# Fitting a nanobody to an F5/8 type C domain-containing protein

Acidic side chains, lysines and aromatic rings lie close together at this site, mostly on loops. A binder has to cover the rings while giving nearby charges and backbone groups something in return for the water they lose. The target is an F5/8 type C domain-containing protein from Pseudomonadota, possibly a single domain of it, and the binder is a nanobody.

Target sequence: MAKILVTKYENQADATVCEVAYESQADLCWYETPYEQQAQGDAKWLFVDYESQASFKIFKVKYEGQADIKAFQVKYPEQAGWRNAAHKFVGKMG

Starting nanobody: QVQLQESGGGLVQPGGSLRLSCAASGTIFSLSSMGWYRQAPGKERELVASITSTGPAKYAESVEGRFTISRDNVKNTLYLQMNSLKPEDTAMYYCRDRTRNSWGQGTQVTVSS

A model of the two together, with the target as the first chain:
Amino acid sequence: MAKILVTKYENQADATVCEVAYESQADLCWYETPYEQQAQGDAKWLFVDYESQASFKIFKVKYEGQADIKAFQVKYPEQAGWRNAAHKFVGKMG
Amino acid sequence: QVQLQESGGGLVQPGGSLRLSCAASGTIFSLSSMGWYRQAPGKERELVASITSTGPAKYAESVEGRFTISRDNVKNTLYLQMNSLKPEDTAMYYCRDRTRNSWGQGTQVTVSS
């Protein structure tokens, strides 16, 4: 389950994430879910507040050249998923 | 670029009501997971209520049934309606964009007879 903590500092995170403007630019298209049971896999994210709750920790960066993951938020769960199936974090976020 | 400004705090008697507002600047508000947090003197900051970008909300057990979180994506504003206020609700209340880990400066709520 992808329980995501957004960290204050980069050294606290498992990966850096840049929000991209277009779905075609993304490594990962993610969907926000309010329910833990629905946070299956890497791409359906439940935000958490504490490190002990997190399955994966991210730090937001401004520029895609500095990012481990280029991410695009989608509005429907069926749109969520990796667009780069060879990405090193596939299967690692949930 | 996300900036959050809380308002609506104040002094209120037990049993009273307040509505907090959090004005967000930026077009990304409609995609943000938002929350209200509070911190009483000498205590850790705690989640009071959260609301996802799509609308579902969650509440701390201590406020469920008394507080209502809501959002207006046209006005880019997050609200917390606080009813049946108790002295134990006294705290600084903070707005947070959980998706971007951005905090407002806080608004004081004091419940005292």

All structures and binding outcomes here come from a predictive model, and none is measured. Residues are numbered sequentially along each chain, not by an antibody scheme. Each design makes one or more swaps in the template, the best nanobody so far, and replaces it only if predicted to be better.

## CDR3 and its neighbouring loops

What does Thr99Ser do in CDR3 of the starting nanobody?

Prediction: Computed binding stays about level, and the template is unchanged. Serine keeps the backbone hydrogen bond to target Lys60 but, lacking threonine's methyl group, no longer rests against target Trp30 and Phe47. That packing appears to contribute little.

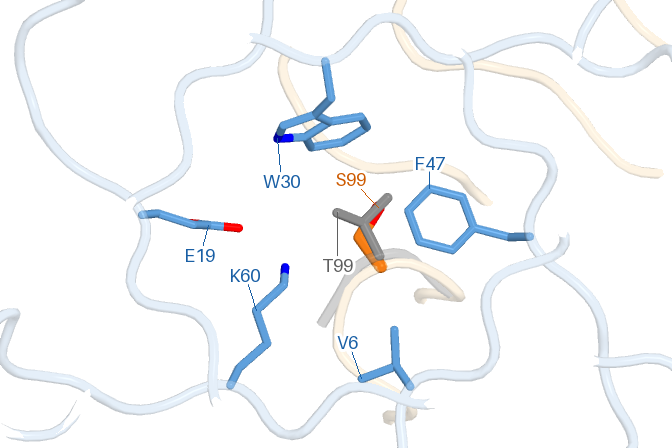
Thr99Ser, with the old side chain in gray, the new one in orange, and target residues including Trp30, Phe47 and Lys60 in blue. These views use one predicted model apiece and draw its polar contacts as dashes; the text counts only contacts that most of the models share.

How does Ser33Trp/Arg100Asn, spanning CDR1 and CDR3, fare?

Prediction: The pair is predicted to be severely damaging and is dropped. In the template, Ser33 hydrogen-bonds to target Glu32 and lies against target Phe47, while Arg100 forms a salt bridge with target Glu19. The model cannot place this design reliably. Tryptophan may be too bulky here, but the effects of the swaps are not separated.

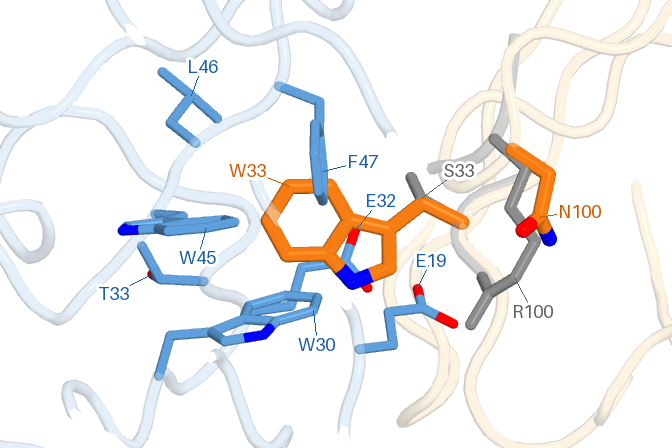
Ser33Trp/Arg100Asn laid onto the template's pose, near target Glu19, Glu32 and Phe47.

What happens in CDR2 and CDR3 with Thr54Gln/Pro56Ile/Thr99Ser?

Prediction: Computed binding goes up, and this design becomes the template. Ile56 keeps proline's contact with target Pro34 and also reaches target Tyr35. Gln54 grazes target Tyr31, Glu32, Val74 and Lys75, where threonine has no steady partner. Ser99 again keeps only its backbone bond, and binder Leu31 loses its backbone hydrogen bond to target Gln73. Since Thr99Ser alone is neutral, the gain probably involves CDR2, perhaps through broader nonpolar contact.

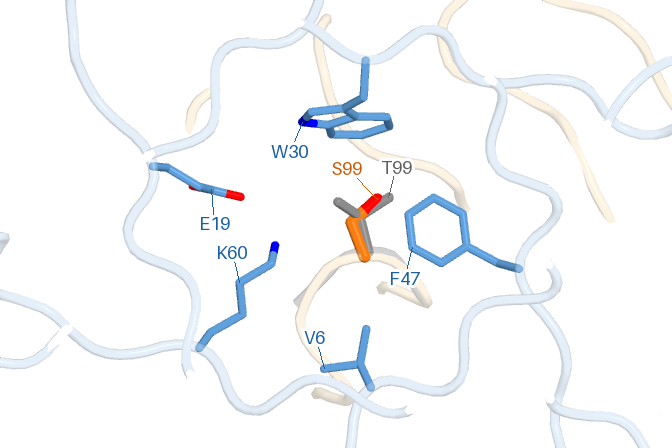
The Thr99Ser swap of this design, among target Trp30, Phe47 and Lys60.

## Polar contacts across the interface

Does the kind of positive charge in CDR3 matter, as in Arg96Lys?

Prediction: The design is more likely to bind, by the model, and Lys96 joins the template. Both residues form a salt bridge with target Asp49, so the contacts do not explain the gain. Lysine's compact charged tip may fit more easily where binder Tyr37 and Arg98 engage the same aspartate.

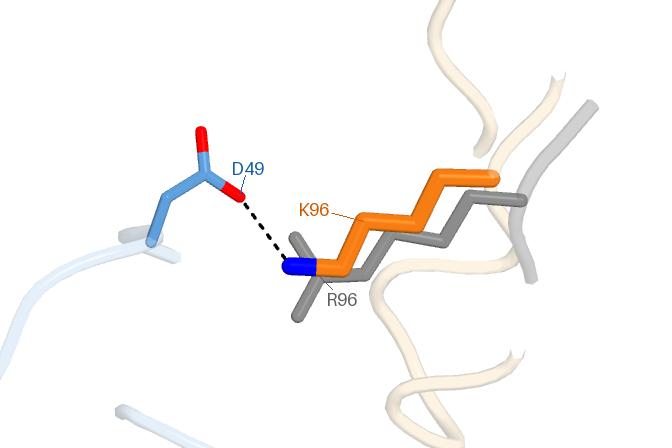
Arg96Lys beside target Asp49.

What follows from Leu31Ala/Ser53Arg, in CDR1 and CDR2?

Prediction: Computed binding falls steeply, so neither swap is kept. Ala31 hardly reaches target Gln73, which leucine leans on. Arg53 retains the hydrogen bond to that glutamine and lies against it, but holds target Glu32 only through its backbone, without serine's side-chain bond. Binder Ile56 also leaves target Tyr35. Any of these losses could contribute.

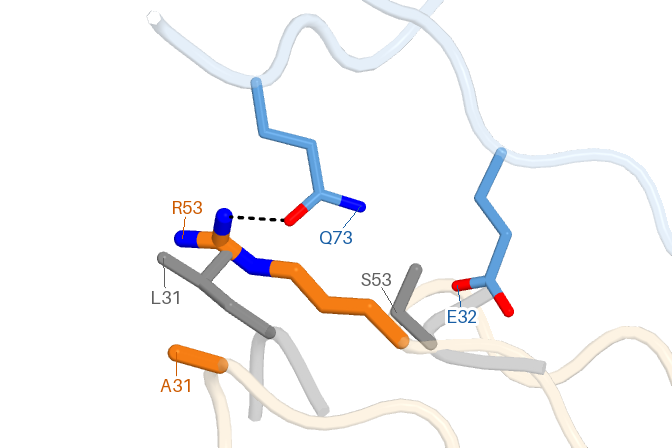
Ser53Arg and Leu31Ala with target Glu32 and Gln73.

What about smaller side chains in CDR2 and CDR3, with Ser53Ala/Asn101Ser?

Prediction: By the model, this design is less likely to bind, and the template stands. Ala53 keeps the backbone bond to target Glu32 but has no hydroxyl for side-chain bonds to target Glu32 and Gln73. Ser101 preserves asparagine's packing and hydrogen bond at target Val6. The missing hydroxyl is a plausible cause, though neither swap is tested alone.

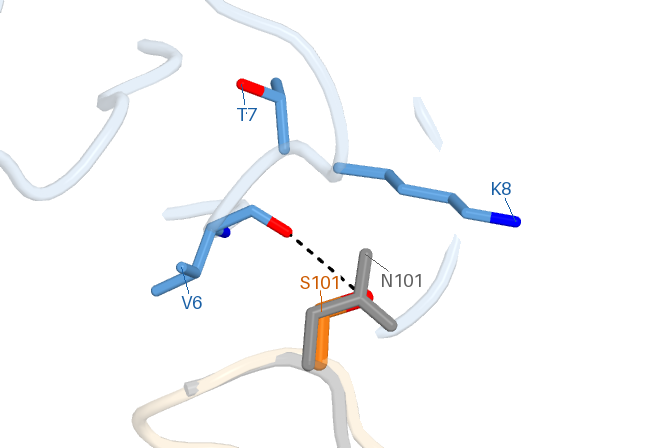
Asn101Ser next to target Val6, Thr7 and Lys8.

What does lengthening a CDR3 amide with Asn101Gln do?

Prediction: Computed binding goes down, and Asn101 stays. Like asparagine, glutamine sits against target Val6 and hydrogen-bonds to its backbone, so the contacts offer no explanation. A longer, more flexible chain may cost more to hold in place.

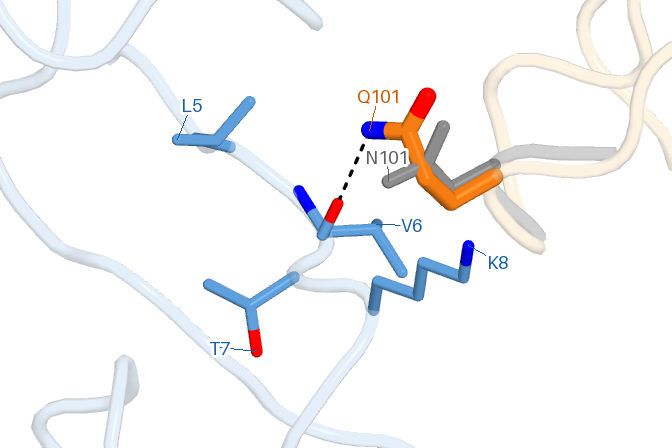
Asn101Gln alongside target Leu5, Val6, Thr7 and Lys8.

How does the interface respond to Ser33Leu/Lys96His/Ser99Met, in CDR1 and CDR3?

Prediction: The design is far less likely to bind, by the model, and is set aside. Met99 gains packing with target Trp30, Trp45, Phe47 and Ile58, as does binder Phe29 with target Glu19, Val20 and Ala21. However, His96 loses the salt bridge to target Asp49, binder Tyr37 lets go of that aspartate too, and binder Lys58 stops leaning on target Pro34. Leu33 still meets target Phe47 but bonds to target Glu32 through its backbone instead. The added packing apparently cannot make up for the disrupted polar contacts.

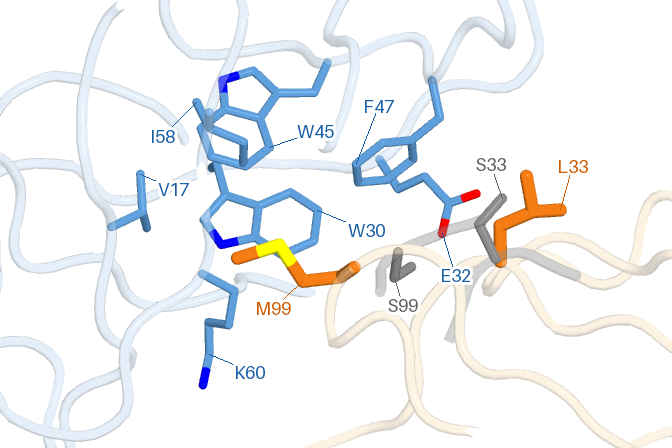
Ser99Met and Ser33Leu among target Trp30, Glu32, Trp45, Phe47 and Ile58.

## CDR2 and the flank of CDR3

What is the effect of Thr52Lys in CDR2?

Prediction: The swap is predicted to be highly damaging and is not kept. Threonine nestles against target Glu32 and Pro34, whereas the lysine design finds no dependable placement. A positive charge near glutamate looks attractive, but the long side chain probably fits this space poorly.

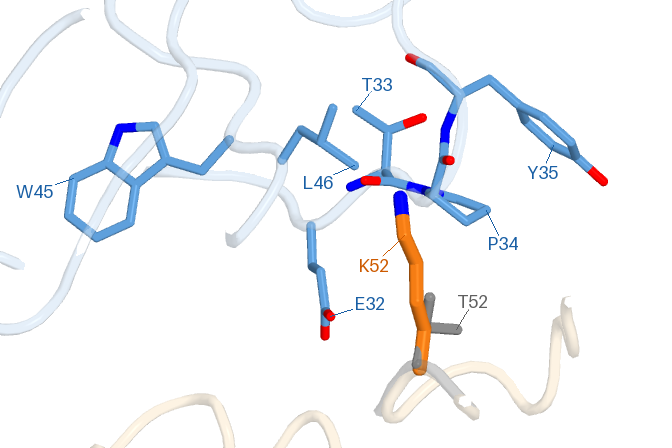
Thr52Lys superimposed on the template's pose, near target Glu32, Thr33, Pro34 and Tyr35.

Where does Ile56Leu/Asn101Tyr lead?

Prediction: Computed binding hardly moves, leaving the template as it is. Leu56 holds target Pro34 but loses target Tyr35. Tyr101 gives up the hydrogen bond to the target's Val6 backbone and spreads over target Val6, Thr7 and Lys8, while binder Ser99 gains contact with target Phe47. Gains and losses may cancel.

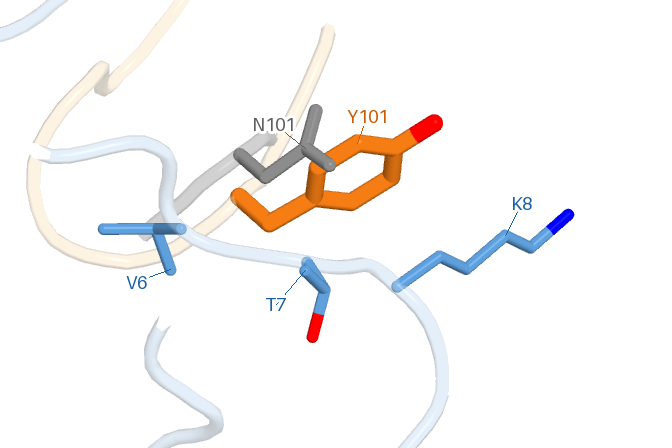
Asn101Tyr beside target Val6, Thr7 and Lys8.

What comes of removing a CDR3 charge with Arg100Leu?

Prediction: The swap is predicted to be tolerated, with no clear gain to carry forward. Arginine pairs with target Glu19 but also sits near the like charge of target Lys60. Leucine merely brushes target Val6 and Lys60. Losing an attraction together with a repulsion could explain the even result.

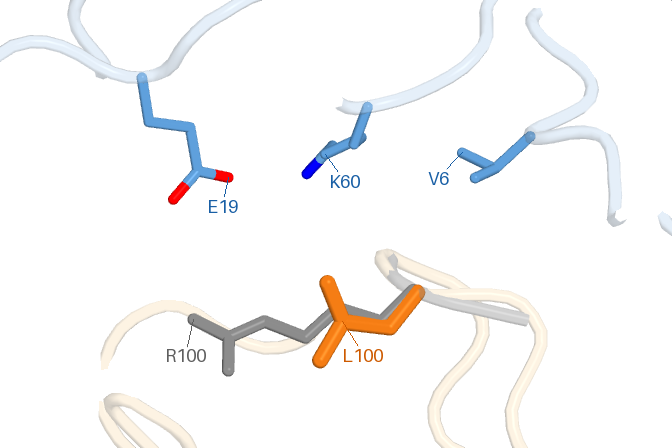
Arg100Leu with target Val6, Glu19 and Lys60.

Does Ala57Pro in CDR2 make a difference?

Prediction: The design is about as likely to bind as the template, by the model, and is not adopted. Alanine has no steady target contact, and proline only skims target Tyr35. The loop seems to accept proline's restricted backbone.

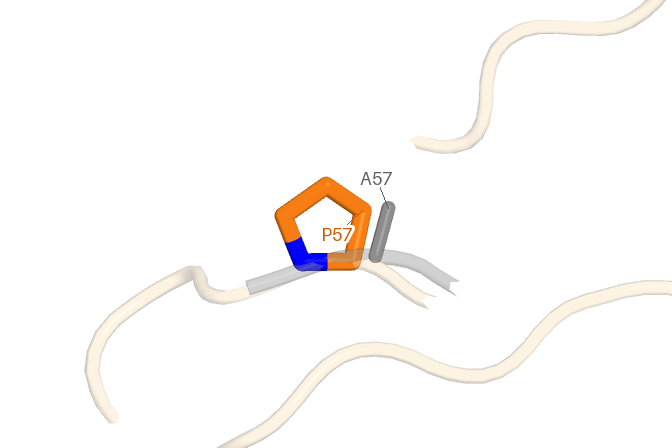
Ala57Pro, with no target residue near enough to be drawn.

And if Thr52Val replaces a CDR2 hydroxyl with a methyl group?

Prediction: Computed binding is essentially unchanged, and Thr52 remains. Valine lies against target Glu32 and Pro34 just as threonine does. Elsewhere, binder Gln54 gains a hydrogen bond to the target's Glu32 backbone, and binder Ser99 meets target Phe47. A small, branched shape seems to matter more at position 52 than the hydroxyl.

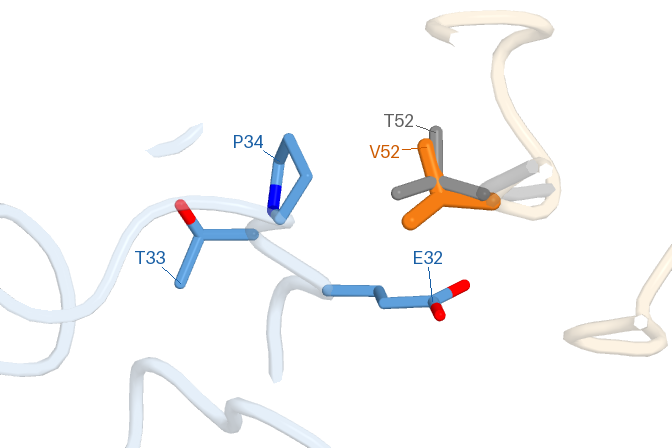
Thr52Val next to target Glu32, Thr33 and Pro34.

What does the combination Ala57Pro/Arg100Asn bring?

Prediction: The pair is predicted to be advantageous, and both swaps enter the template. Pro57, like alanine, has no steady target partner. Asn100 gives up the salt bridge to target Glu19, removes the positive charge near target Lys60, and only grazes that lysine and target Val6. No new contact accounts for the gain. A stiffer CDR2 and a small neutral residue at 100 may help together, since neither Ala57Pro nor Arg100Leu helps alone.

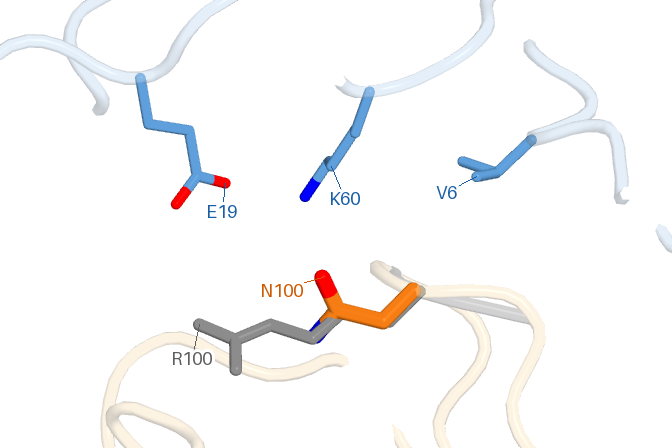
Arg100Asn near target Val6, Glu19 and Lys60.

## Around target Phe47, Asp49 and Pro34

How does Arg98Lys/Asn101Met play out in CDR3?

Prediction: Computed binding drops, and the template holds. Arg98 lies on target Phe47, hydrogen-bonds to its backbone and forms a salt bridge with target Asp49. Lysine keeps only the packing, despite carrying the same charge. Met101 touches target Val6 and Thr7 but loses the bond to the Val6 backbone, while binder Gln54 gains contact with target Tyr31. Lost polar contacts at either swapped position could be responsible.

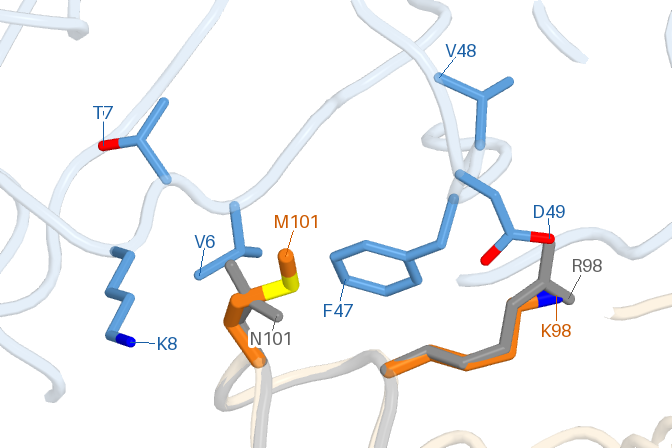
Arg98Lys and Asn101Met with target Val6, Thr7, Phe47 and Asp49.

What does Thr52Lys do in the template carrying Pro57 and Asn100?

Prediction: Computed binding again goes down sharply, and the swap is rejected. This time lysine is placed against target Glu32, Thr33 and Pro34, and binder Leu31, Gln54 and Ser99 pick up contacts. Yet binder Ile56 loses target Tyr35, and binder Lys58 loses its hydrogen bond to the target's Pro34 backbone. Making room for lysine seems to displace the neighbouring stretch of CDR2.

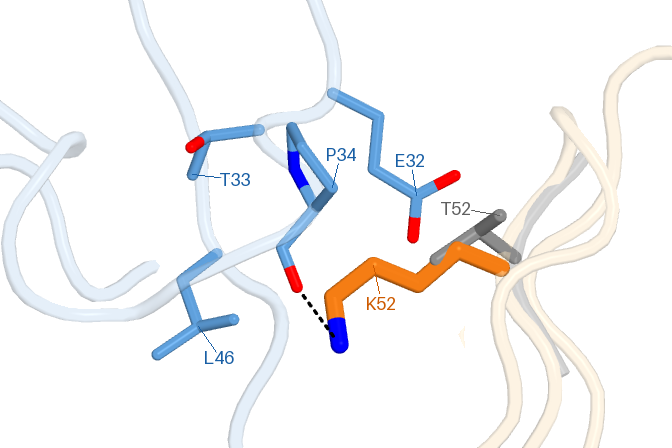
Thr52Lys among target Glu32, Thr33, Pro34 and Leu46.

What results from Ile56Trp/Arg98Leu, in CDR2 and CDR3?

Prediction: The model makes this design much less likely to bind, and it is discarded. No reliable arrangement emerges, so its contacts are unknown. Leucine cannot supply arginine's polar bonds to target Phe47 and Asp49, and tryptophan may crowd target Pro34 and Tyr35, where isoleucine fits. Either swap could be at fault.

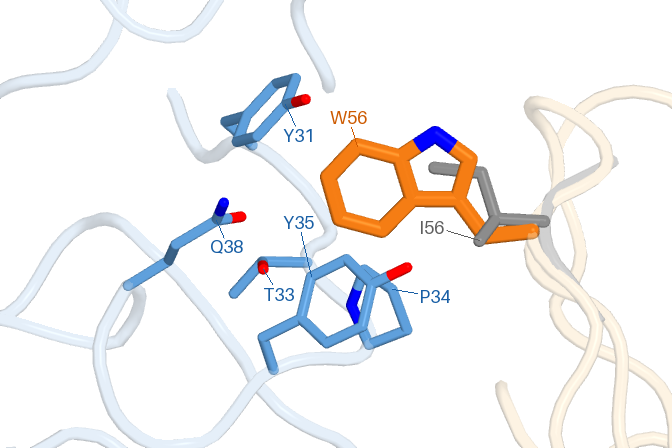
Ile56Trp laid onto the template's pose, near target Thr33, Pro34, Tyr35 and Gln38.

What about Arg98Tyr on its own?

Prediction: This swap is predicted to be severely damaging, so Arg98 stays. The model settles on no trustworthy complex. Tyrosine could in principle stack on target Phe47, but it cannot form arginine's salt bridge with target Asp49. The result suggests that a flat side chain alone is not enough here.

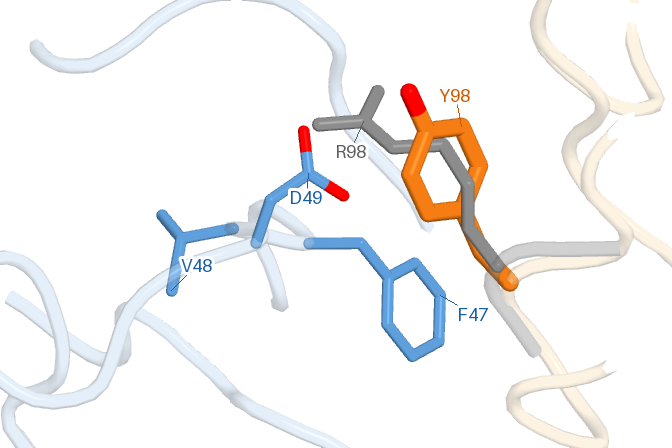
Arg98Tyr overlaid on the template's pose, beside target Phe47, Val48 and Asp49.

How does Gln54Phe/Arg98His/Asn100Met compare with the template?

Prediction: Computed binding is far lower, and none of the swaps is kept. Phe54 covers target Gln73, Val74 and Lys75, where glutamine only brushes the lysine, but binder Ile56 loses target Tyr35. His98 stays against target Phe47 without arginine's hydrogen bond or its salt bridge to target Asp49. Met100, like asparagine, makes little contact. The losses at 98 are a likely cause, in line with the other swaps there, though this design does not isolate them.

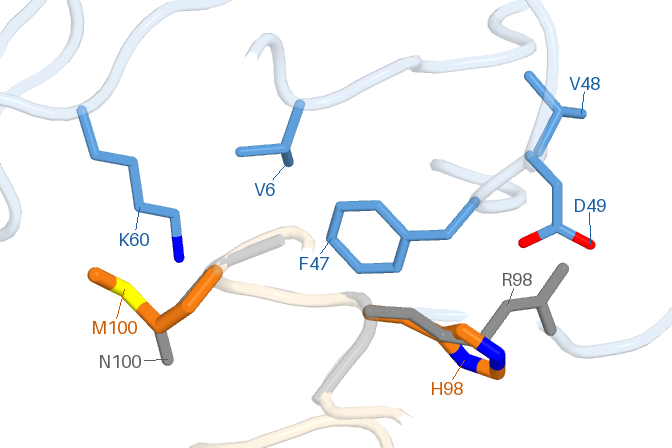
Arg98His and Asn100Met with target Val6, Phe47, Asp49 and Lys60.

## The interface as a whole

The best design carries Thr54Gln/Pro56Ile/Ala57Pro/Arg96Lys/Thr99Ser/Arg100Asn. By the model, it is far more likely to bind than the starting nanobody, and its interface is predicted with confidence.

Final nanobody: QVQLQESGGGLVQPGGSLRLSCAASGTIFSLSSMGWYRQAPGKERELVASITSQGIPKYAESVEGRFTISRDNVKNTLYLQMNSLKPEDTAMYYCKDRSNNSWGQGTQVTVSS

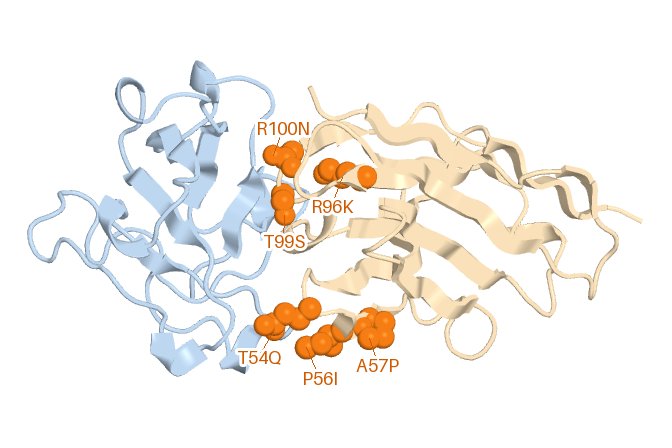
The whole final complex, with the target in pale blue, the binder in pale orange and side chains that differ from the start as orange spheres.

The predictions favor a binder that surrounds target Asp49 with polar partners: framework Tyr37, lysine in preference to arginine at 96, and arginine at 98, which also engages target Phe47 and its backbone. Every design that replaces Arg98 has lower computed binding.

Along the target loop from Glu32 to Tyr35, they favor small binder side chains: serines at 33 and 53 to hydrogen-bond with target Glu32, and threonine or valine at 52. Next to these, binder Ile56 spans target Pro34 and Tyr35, and binder Lys58 bonds to that proline's backbone. The evidence for 33, 53 and 56 comes only from combined swaps.

On the flank of CDR3, serine or threonine at 99 supplies a backbone bond to target Lys60, and position 100 needs no charge, with asparagine favored there alongside Pro57. Asparagine at 101 suits target Val6 better than glutamine does. The predictions argue against lysine at 52, bulky residues at 33 or 53, and any added nonpolar packing that comes at the cost of the polar contacts to target Glu32 and Asp49.